# Fitting an antibody to the helical face of a fungal antifreeze protein

How can an antibody hold a surface that gives it little to grip? The site considered here, on an antifreeze protein from Mycenaceae, consists of short helical stretches and loops rich in alanine, leucine and proline. Such side chains form no hydrogen bonds, so a binder must match their shape and find polar partners in the backbone or the few polar side chains.

All structures and binding outcomes below came from a structure prediction model, and none was measured experimentally.

Target sequence: MALNLNYAANTYLAVTLPASSSYLQAPASLGLLHPGVAHVGQVGAMADVQLVSVPKDEWEVSEAKRAEILAAFKAVGRVDVQEPKQRAKRGGDEL

Starting antibody Fv: VH: QVQLTESGPGLVAPSQSLSITCTVSGFKENMSENHWVRQPPGKGLEWLVVIGVAPMANYNSALKSRLSISKDNSKSQVFLKMNSLQTDDTAMYYCARAFQADYWGQGTTLTVSS VL: DIELTQSPATLSVTPGDSVSLSCRASQSQWGFKHWYQQKSHESPRLLIKYRTFKNSGIPSRFSGSGSGTDFTLSINSVETEDFGMYFCQQLQNYMPTFGGGTKLEIK

This is the structural model for those sequences.
């Protein structure tokens, strides 16, 4: 299941939530953890991996700003910065 | 550059309802991301409700039956309503930005007294 | 819900002293501690976010630390403008809570 992403405007973070996370009940609340971040949706078939967007001009301000944004999400799950791909792969596991 | 300003009735009788407005300016996006917090005189801070960009609100569970939150994006306003007021609802009521709460309004005082 | 216990309730110091304010959580926390200052008759002001990150414009004498259940706000060489209330906040779940506060006052 491929999400419609705009890497020209955004950087994306994949947040893997532990099974005990209360955010599994309200994943859209992930968009509240940092100003400017928006919840995009579920990655793949399982609800534990959620995608959030960060405006590129905010992400690229400084190394300190990136660390701050990452800290907000690392406190609730494992965070992976998404790299753009040339084509979406079938099967929905790749962004 | 972000400013939040609360306005409300000031003095209300017991059993009446409260309506407080937060007017927001200077947001680049997500003008409806708001956090309501109250502080009784001489006491600590109590979170009430948050509303995000999506039409989802998370309420303090102890107060949920008496609270509602809504917004009017065309006026950049967020509205807090609280029913069945009692004297222990007397407090300063603040709106603030999202969970990070890096911007706060000046607060508006509510006194519930007969 | 996650409860936050701040201690001491009141801390009396002389300007120039260094102090530590404690925030203890009822459950283990990883990094969701915000710290706020509130001076008399003012709105709260965000000092520290995500345990250790200073908010914009916050003096270098303020720092945050801790892990697990025990978190600390440190003020190195207290200045007269630092007197007031200090609150910690958790965001580990989507039901945020505040500690009861520590009053920092002049001795």
């Amino acid at each position: 299941m491929a999400l419609n992403l705009n890497y020209a405007a955004n950087t994306y973070l994949a947040v893997t939530l532990p099974a005990s996370s209360s955010y599994l009940q309200a994943p859209a609340s992930l968009g509240l953890l940092h100003p400017g971040v928006a919840h995009v949706g579920q990655v793949g078939a399982m609800a534990d991996v959620q995608l959030v967007s960060v405006p590129k001009d905010e992400w690229e301000v400084s190394e300190a700003k990136r660390a701050e944004i990452l800290a907000a999400f690392k406190a609730v799950g494992r965070v992976d910065v998404q790299e753009p791909k040339q084509r979406a792969k079938r099967g929905g596991d790749e962004l | 550059q972000v400013q939040l300003t609360e306005s409300g009735p000031g003095l209300v009788a017991p059993s009446q309802s409260l309506s407080i407005t937060c007017t927001v300016s200077g947001f680049k996006e997500n003008m409806s991301e708001n956090h309501w917090v109250r502080q009784p005189p001489g006491k600590g801070l109590e979170w009430l409700v948050v509303i995000g960009v999506a039409p989802m609100a998370n309420y303090n569970s102890a107060l949920k039956s008496r609270l509602s939150i809504s917004k009017d994006n065309s006026k950049s306003q967020v509205f807090l309503k609280m029913n069945s007021l009692q004297t222990d609802d007397t407090a300063m009521y603040y709106c603030a930005r999202a969970f990070q709460a890096d911007y706060w309004g000046q607060g508006t005082t509510l006194t519930v007294s007969s | 819900d996650i409860e936050l216990t701040q201690s001491p309730a009141t801390l009396s110091v002389t300007p120039g002293d260094s102090v530590s304010l404690s925030c203890r959580a009822s459950q283990s926390q990883w990094g969701f501690k915000h710290w706020y200052q509130q001076k008399s008759h003012e709105s709260p002001r965000l000092l520290i976010k995500y345990r250790t990150f200073k908010n914009s414009g916050i003096p270098s004498r303020f720092s945050g630390s801790g892990s697990g259940t025990d978190f600390t706000l440190s003020i190195n060489s207290v200045e007269t403008e630092d007197f007031g209330m200090y609150f910690c906040q958790q965001l580990q779940n989507y039901m945020p809570t505040f500690g009861g506060g520590t009053k920092l006052e002049i001795k």

Antibody residues carry the prefix HC (heavy chain) or LC (light chain), and unprefixed residues belong to the target. Numbering is sequential along each chain and follows no antibody scheme. Each trial was compared with the parent, the best design up to that point.

## The light chain along the E68 helix

Trial 1 combined LC K49R+F53W+N93D. LC K49 had formed a salt bridge with E68, LC F53 had rested on A67, E68 and A71, and LC N93 had grazed S22. Predicted affinity fell sharply, and the model could not place the antibody reliably. Arginine kept the positive charge, so its different shape, the larger ring or the new acid may have been responsible.

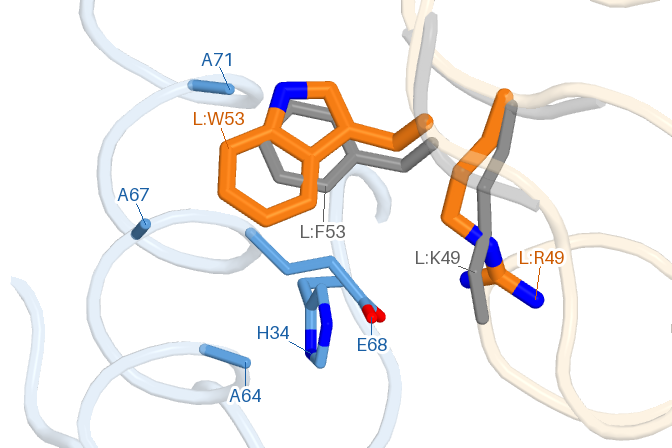
LC K49R+F53W overlaid on the parent's pose near A67, E68 and A71, with old side chains gray, new ones orange and target residues blue. Here and below, any dashes link polar atoms that lie close in one sampled model; the text follows the consensus of the predictions, so the two can differ.

Trial 2 made the single mutation LC F32W, enlarging a ring that lay against L33, A72 and A75. The variant came out behind in the prediction, with no dependable pose. Tryptophan is also aromatic and largely nonpolar, so lack of room was the likeliest explanation.

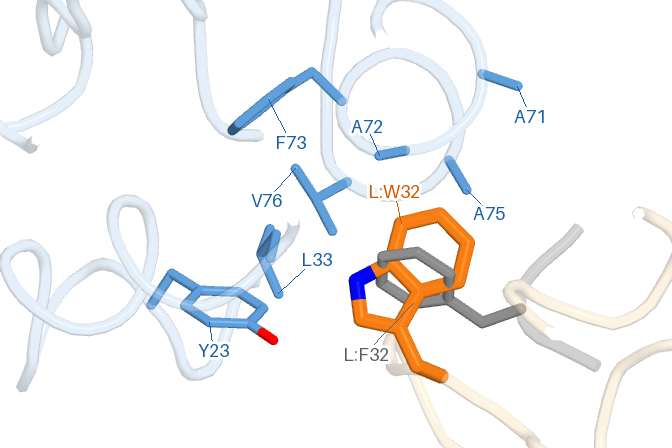
LC F32W near L33, A72 and A75.

In trial 3, HC N58G removed a side chain that brushed S29, while LC F53R replaced the ring covering A67, E68 and A71. The pair was predicted to impair binding severely, and the docking became uncertain. Arginine might in principle pair with E68, but it would cover the alanines less well than a flat ring. The added flexibility of glycine could also have mattered.

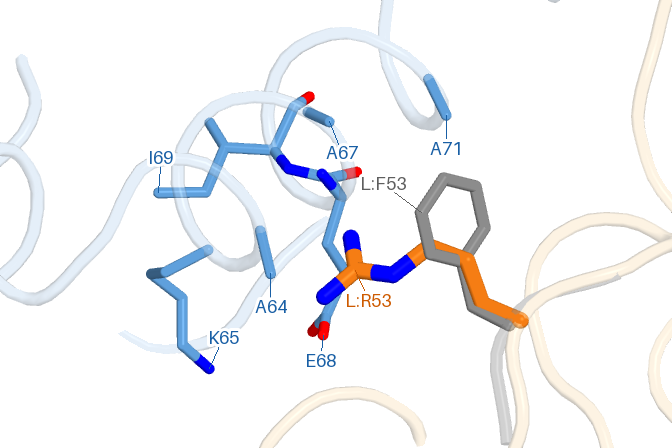
LC F53R overlaid on the parent's pose near A67, E68 and A71.

Trial 4 introduced LC Y50R+Q92R. LC Y50 had hydrogen-bonded to the L33 backbone and touched H34, E68 and A72, whereas LC Q92 had no regular partner. The design was far inferior by the score and lacked a credible pose. Burying charge against this largely nonpolar face was probably costly, although neither arginine was tested alone.

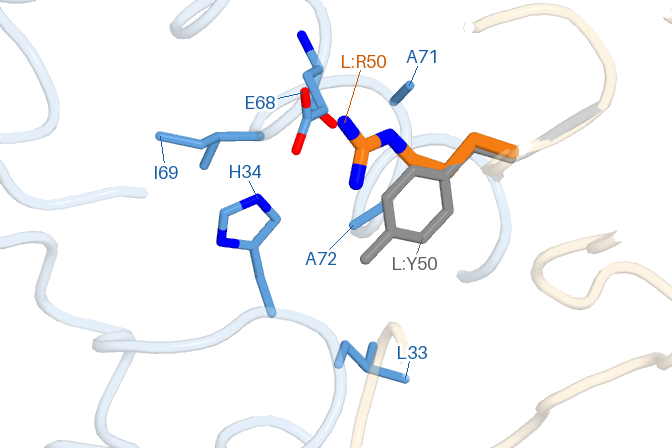
LC Y50R overlaid on the parent's pose near L33, H34, E68 and A72.

Trial 5 joined HC Q100S to LC G31L+Y50L. HC Q100 had leaned on P35, LC G31 had skimmed A75, and LC Y50 had reached from the L33 backbone to the E68 helix. Predicted affinity dropped steeply, leaving the placement unresolved. Leucine could not supply the tyrosine's hydroxyl, and serine had less reach than glutamine, so either loss was a plausible cause.

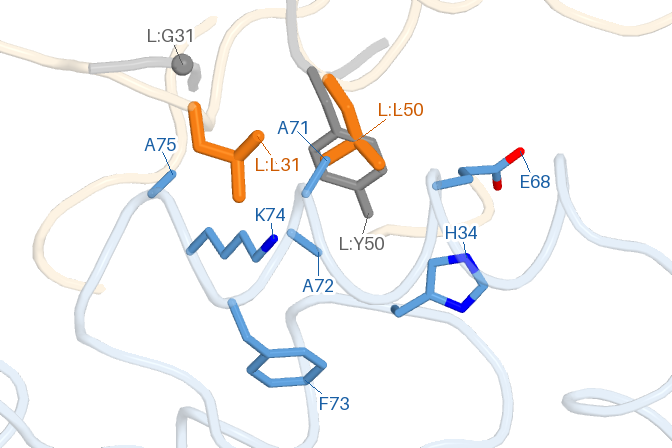
LC G31L+Y50L overlaid on the parent's pose near E68, A72 and A75.

## The patches around A75 and Y23

Trial 6 tested LC Q29V+W30L+Y94L. LC Q29 had made no lasting contact, LC W30 had sat on A75, and LC Y94 had lain against Y23 and A26. This set was predicted to improve binding and became the parent.

LC L30 now touched both A75 and V76, LC L94 met S22 and Y23, and LC V29 stayed off the target. LC N93 gained a hydrogen bond to the S22 backbone and HC V53 reached A28, while LC Y50 lost contact with E68. The smaller leucines may have let the loops settle closer, but the credit belonged to the set as a whole.

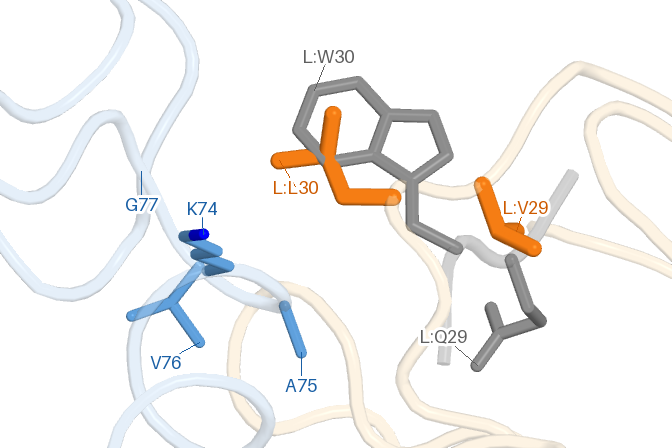
LC Q29V+W30L near A75 and V76.

Trial 7 changed only LC F32R, at a ring that now contacted L33 and A75. The mutation was predicted to be very harmful, and no trustworthy pose emerged. A long, charged side chain probably found neither space nor a counter-charge there.

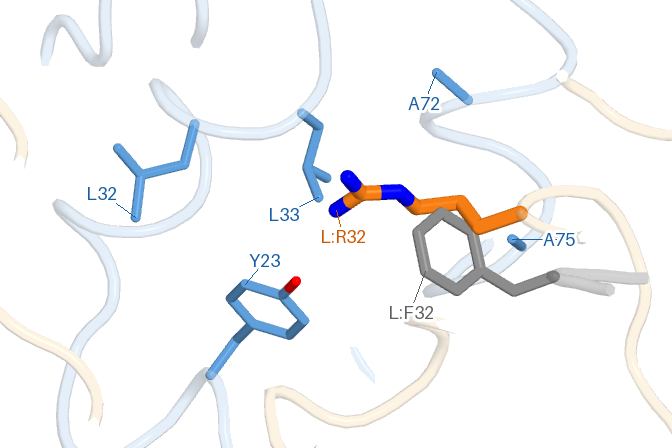
LC F32R near L33, A72 and A75.

Trial 8 combined HC I51S+V53S with LC L94A. HC I51 had no consistent contact, HC V53 had touched A28, S29 and L32 and made a backbone hydrogen bond to S29, and LC L94 had covered S22 and Y23. The variant finished far behind in the prediction.

The pose shifted. HC S53 disengaged, HC S51 only brushed L32, and LC A94 only grazed Y23 and S29. LC Y50 picked up H34, but LC N93 lost its hydrogen bond to the S22 backbone. Trimming several nonpolar side chains together probably left too little surface to hold this side of the site.

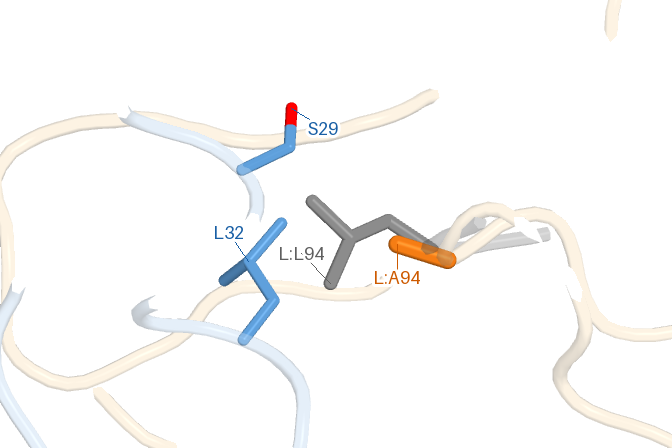
LC L94A near S29 and L32, with the parent overlaid on the new pose.

## Across the site, from L32 to A75

Trial 9 brought together HC E33Y and LC F53N+Q92L. HC E33 had pressed against L32, LC F53 still covered A67, E68 and A71, and LC Q92 lightly touched A75. Predicted affinity fell a long way, and the model settled on no clear arrangement. Tyrosine may have crowded L32, or the small, polar asparagine may have left the helix uncovered.

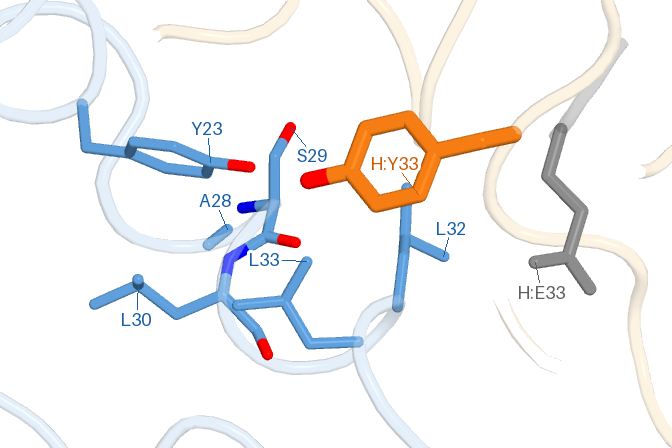
HC E33Y overlaid on the parent's pose near S29, L32 and L33.

Trial 10 paired HC M56F with LC F53R+N93L. HC M56 had contacted A26, LC F53 had lain along the E68 helix, and LC N93 had hydrogen-bonded with S22. The result was much inferior by the score, with no reliable docking. Every replacement of LC F53 had accompanied a large predicted loss, which suggested that the phenylalanine mattered, though other mutations were always present.

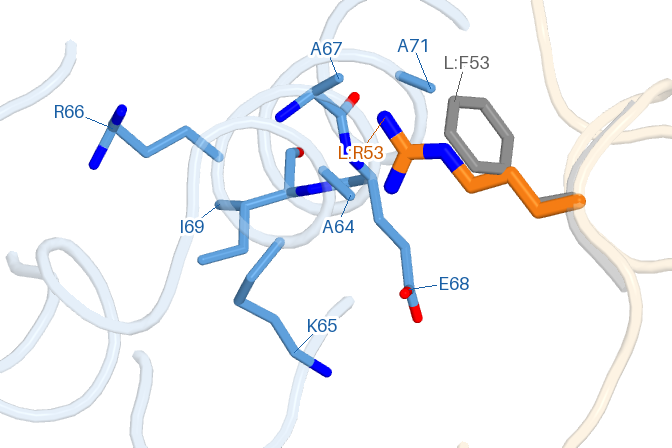
LC F53R overlaid on the parent's pose near A67, E68 and A71.

Trial 11 made LC F32G alone, removing the ring that touched L33 and A75. Predicted affinity rose, and the mutation was carried forward. The glycine only skimmed A75, and LC N93 lost a hydrogen bond to the S22 backbone, so the contacts did not explain the gain. Together with the tryptophan and arginine results, it suggested that bulk here hindered the fit of the surrounding loops.

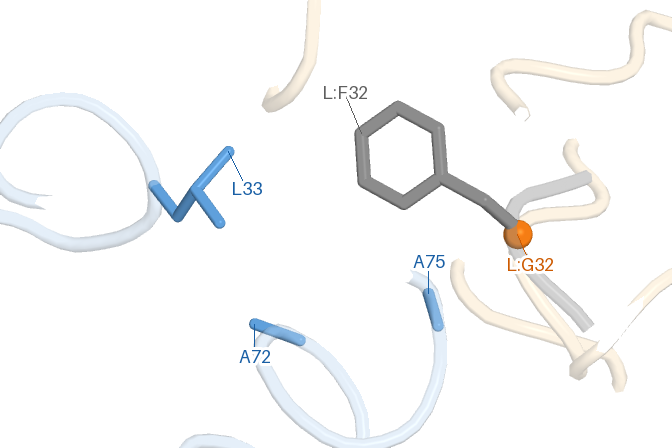
LC F32G near L33, A72 and A75.

## CDR-L3 and the edges of the site

Trial 12 combined HC S32Y, at a position without a steady partner, with LC Q92F, where glutamine had brushed A75. The pair was predicted to be helpful and formed the next parent.

LC F92 packed against P18 and V76, while HC Y32 stayed clear of the target. HC Q100 gained a hydrogen bond to the L33 backbone, and LC L94 gained one from its own backbone to S22, plus contact with S29. HC V53 lost its packing on A28 and L32, and LC N93 its backbone bond to S22. A ring spanning proline and valine was an attractive explanation, but an indirect effect of the tyrosine could not be excluded.

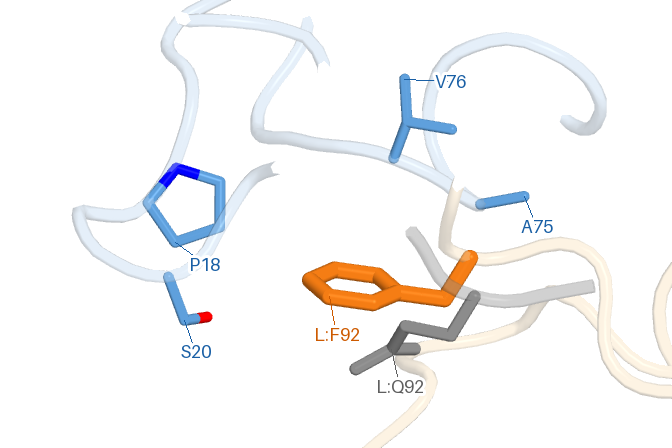
LC Q92F near P18 and V76.

Trial 13 tested LC G31L+N55E+N93S. LC G31 had grazed K74 and A75, LC N55 had no stable contact, and LC N93 had lightly touched S22 and Y23. The set was predicted to be harmless but no better, so the parent stayed.

All three positions remained peripheral. HC M56 gained L32 and LC F92 gained S20 and S21, while HC Q100 lost P35, LC F53 lost E68 and LC L94 lost S29. These shifts may have cancelled out. Tolerance of LC G31L here also made it a less likely culprit in trial 5.

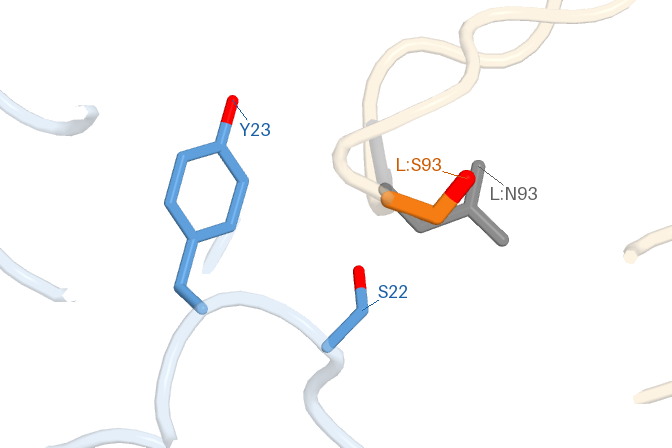
LC N93S near S22 and Y23.

## The heavy chain around L32

In trial 14, HC V53P+N58Y replaced a valine that by now only brushed L32 and an asparagine with no regular contact. Predicted affinity was essentially unchanged, and neither mutation was kept. HC P53 still grazed L32, while HC Y58 spread over A26, S29 and L32. The added contact brought no net benefit, perhaps because the proline or the burial of the ring carried an offsetting cost.

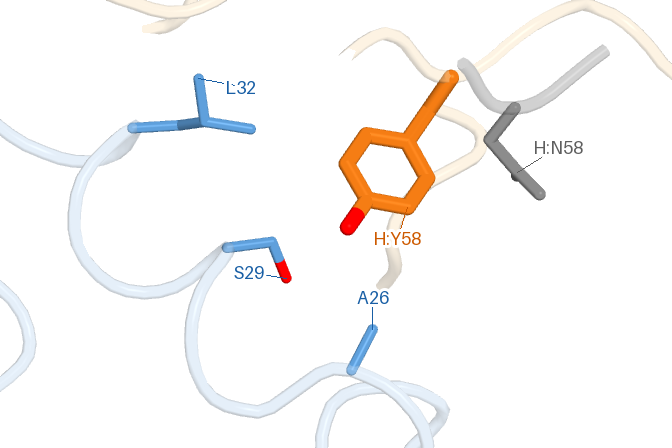
HC N58Y near A26, S29 and L32.

Trial 15 made HC E29L+G52S+V53P. HC E29 had been off the interface, and HC G52 and HC V53 had both skimmed L32. The combination was predicted to impair binding.

HC S52 still brushed L32, but HC L29 and HC P53 found no steady partner. HC V50 and HC M56 gained L32, whereas HC Q100 lost both P35 and its bond to the L33 backbone, and LC Y50 lost A75. Replacing glycine beside a new proline may have reshaped CDR-H2 and disturbed those more central contacts.

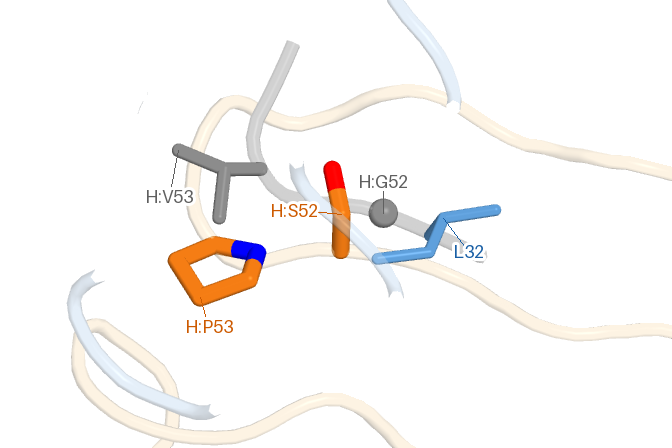
HC G52S+V53P near L32, with the parent overlaid on the new pose.

## Contacts from both chains

Trial 16 introduced LC L30E+K49L+L94H. LC L30 had covered A75, V76 and G77, LC K49 had paired with E68, and LC L94 had engaged S22, Y23 and S29. The prediction put this variant far behind and gave it no convincing pose. Polar groups had replaced leucines at two packing sites and the salt bridge partner was gone, so any of the mutations could have contributed.

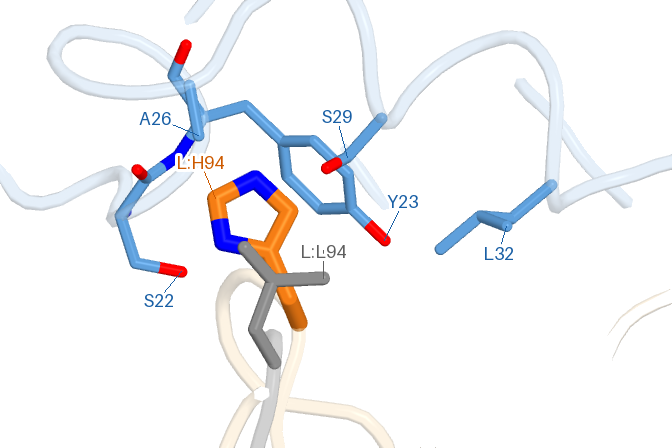
LC L94H overlaid on the parent's pose near S22, Y23 and S29.

Trial 17 tested HC Y32R+G52P+F99D. HC Y32 had no lasting contact, HC G52 had grazed L32, and HC F99 had packed against L32 and L33. Predicted affinity fell heavily.

HC D99 kept only L32, which HC R32 and HC P52 merely brushed, the proline also grazing S29. LC Y50 took up a hydrogen bond to the L33 backbone as HC Q100 lost its own, and LC F92 left V76. A carboxylate against leucines was the most obvious mismatch, although the proline could also have strained its loop.

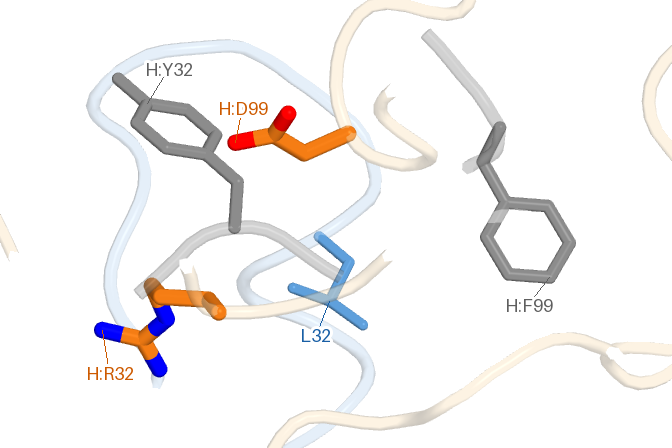
HC Y32R+F99D near L32, with the parent overlaid on the new pose.

Trial 18 combined HC A101M, which replaced an alanine with no steady target contact, and LC L91G, which removed a leucine that lightly touched V76. The pair was predicted to be severely harmful, and the pose became indeterminate. Such sparse contacts did not account for the loss, so these residues may instead have supported the CDR3 loops.

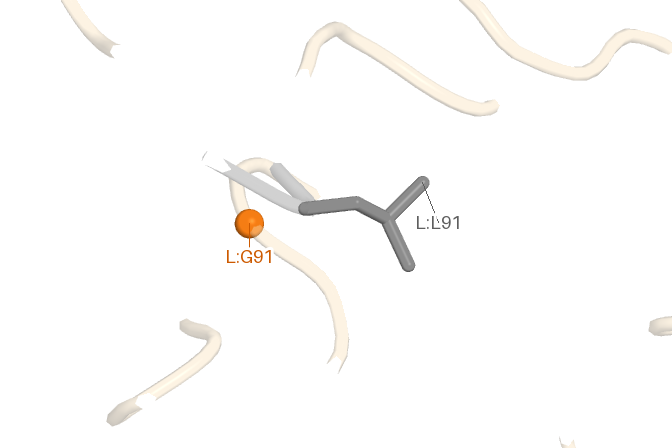
LC L91G overlaid on the parent's pose, with no target residue close enough to draw.

## The resulting interface

The best design overall came from trial 12 and carried HC S32Y and LC Q29V+W30L+F32G+Q92F+Y94L. It was far superior to the start by the score, although its predicted interface was only moderately confident.

Final antibody Fv: VH: QVQLTESGPGLVAPSQSLSITCTVSGFKENMYENHWVRQPPGKGLEWLVVIGVAPMANYNSALKSRLSISKDNSKSQVFLKMNSLQTDDTAMYYCARAFQADYWGQGTTLTVSS VL: DIELTQSPATLSVTPGDSVSLSCRASQSVLGGKHWYQQKSHESPRLLIKYRTFKNSGIPSRFSGSGSGTDFTLSINSVETEDFGMYFCQQLFNLMPTFGGGTKLEIK

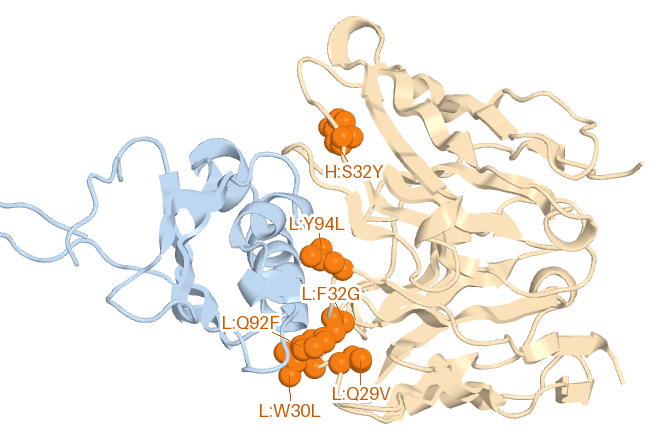
The final complex, with the target pale blue, the antibody pale orange and side chains that differ from the start shown as orange spheres.

The predictions favored nonpolar side chains of suitable size across the site. Aromatic rings served at HC F99 against L32 and L33, at LC Y50 and LC F53 along the alanines of the E68 helix, and at LC F92 between P18 and V76. Leucines suited LC 30, over A75 to G77, and LC 94, against S22, Y23 and S29. HC E33 and HC M56 added packing on L32 and S29, respectively. The polar anchors were LC K49 with E68, HC Q100 with the L33 backbone, and the LC L94 backbone with S22.

The clearest preference, and the only one isolated by single mutations, was for glycine over a bulky or charged side chain at LC 32. Less directly, the predictions argued against putting charge on the nonpolar patches, replacing LC Y50 or LC F53, or changing the residues that may support the CDR3 loops. They favored a close overall fit, which extra contacts alone did not guarantee.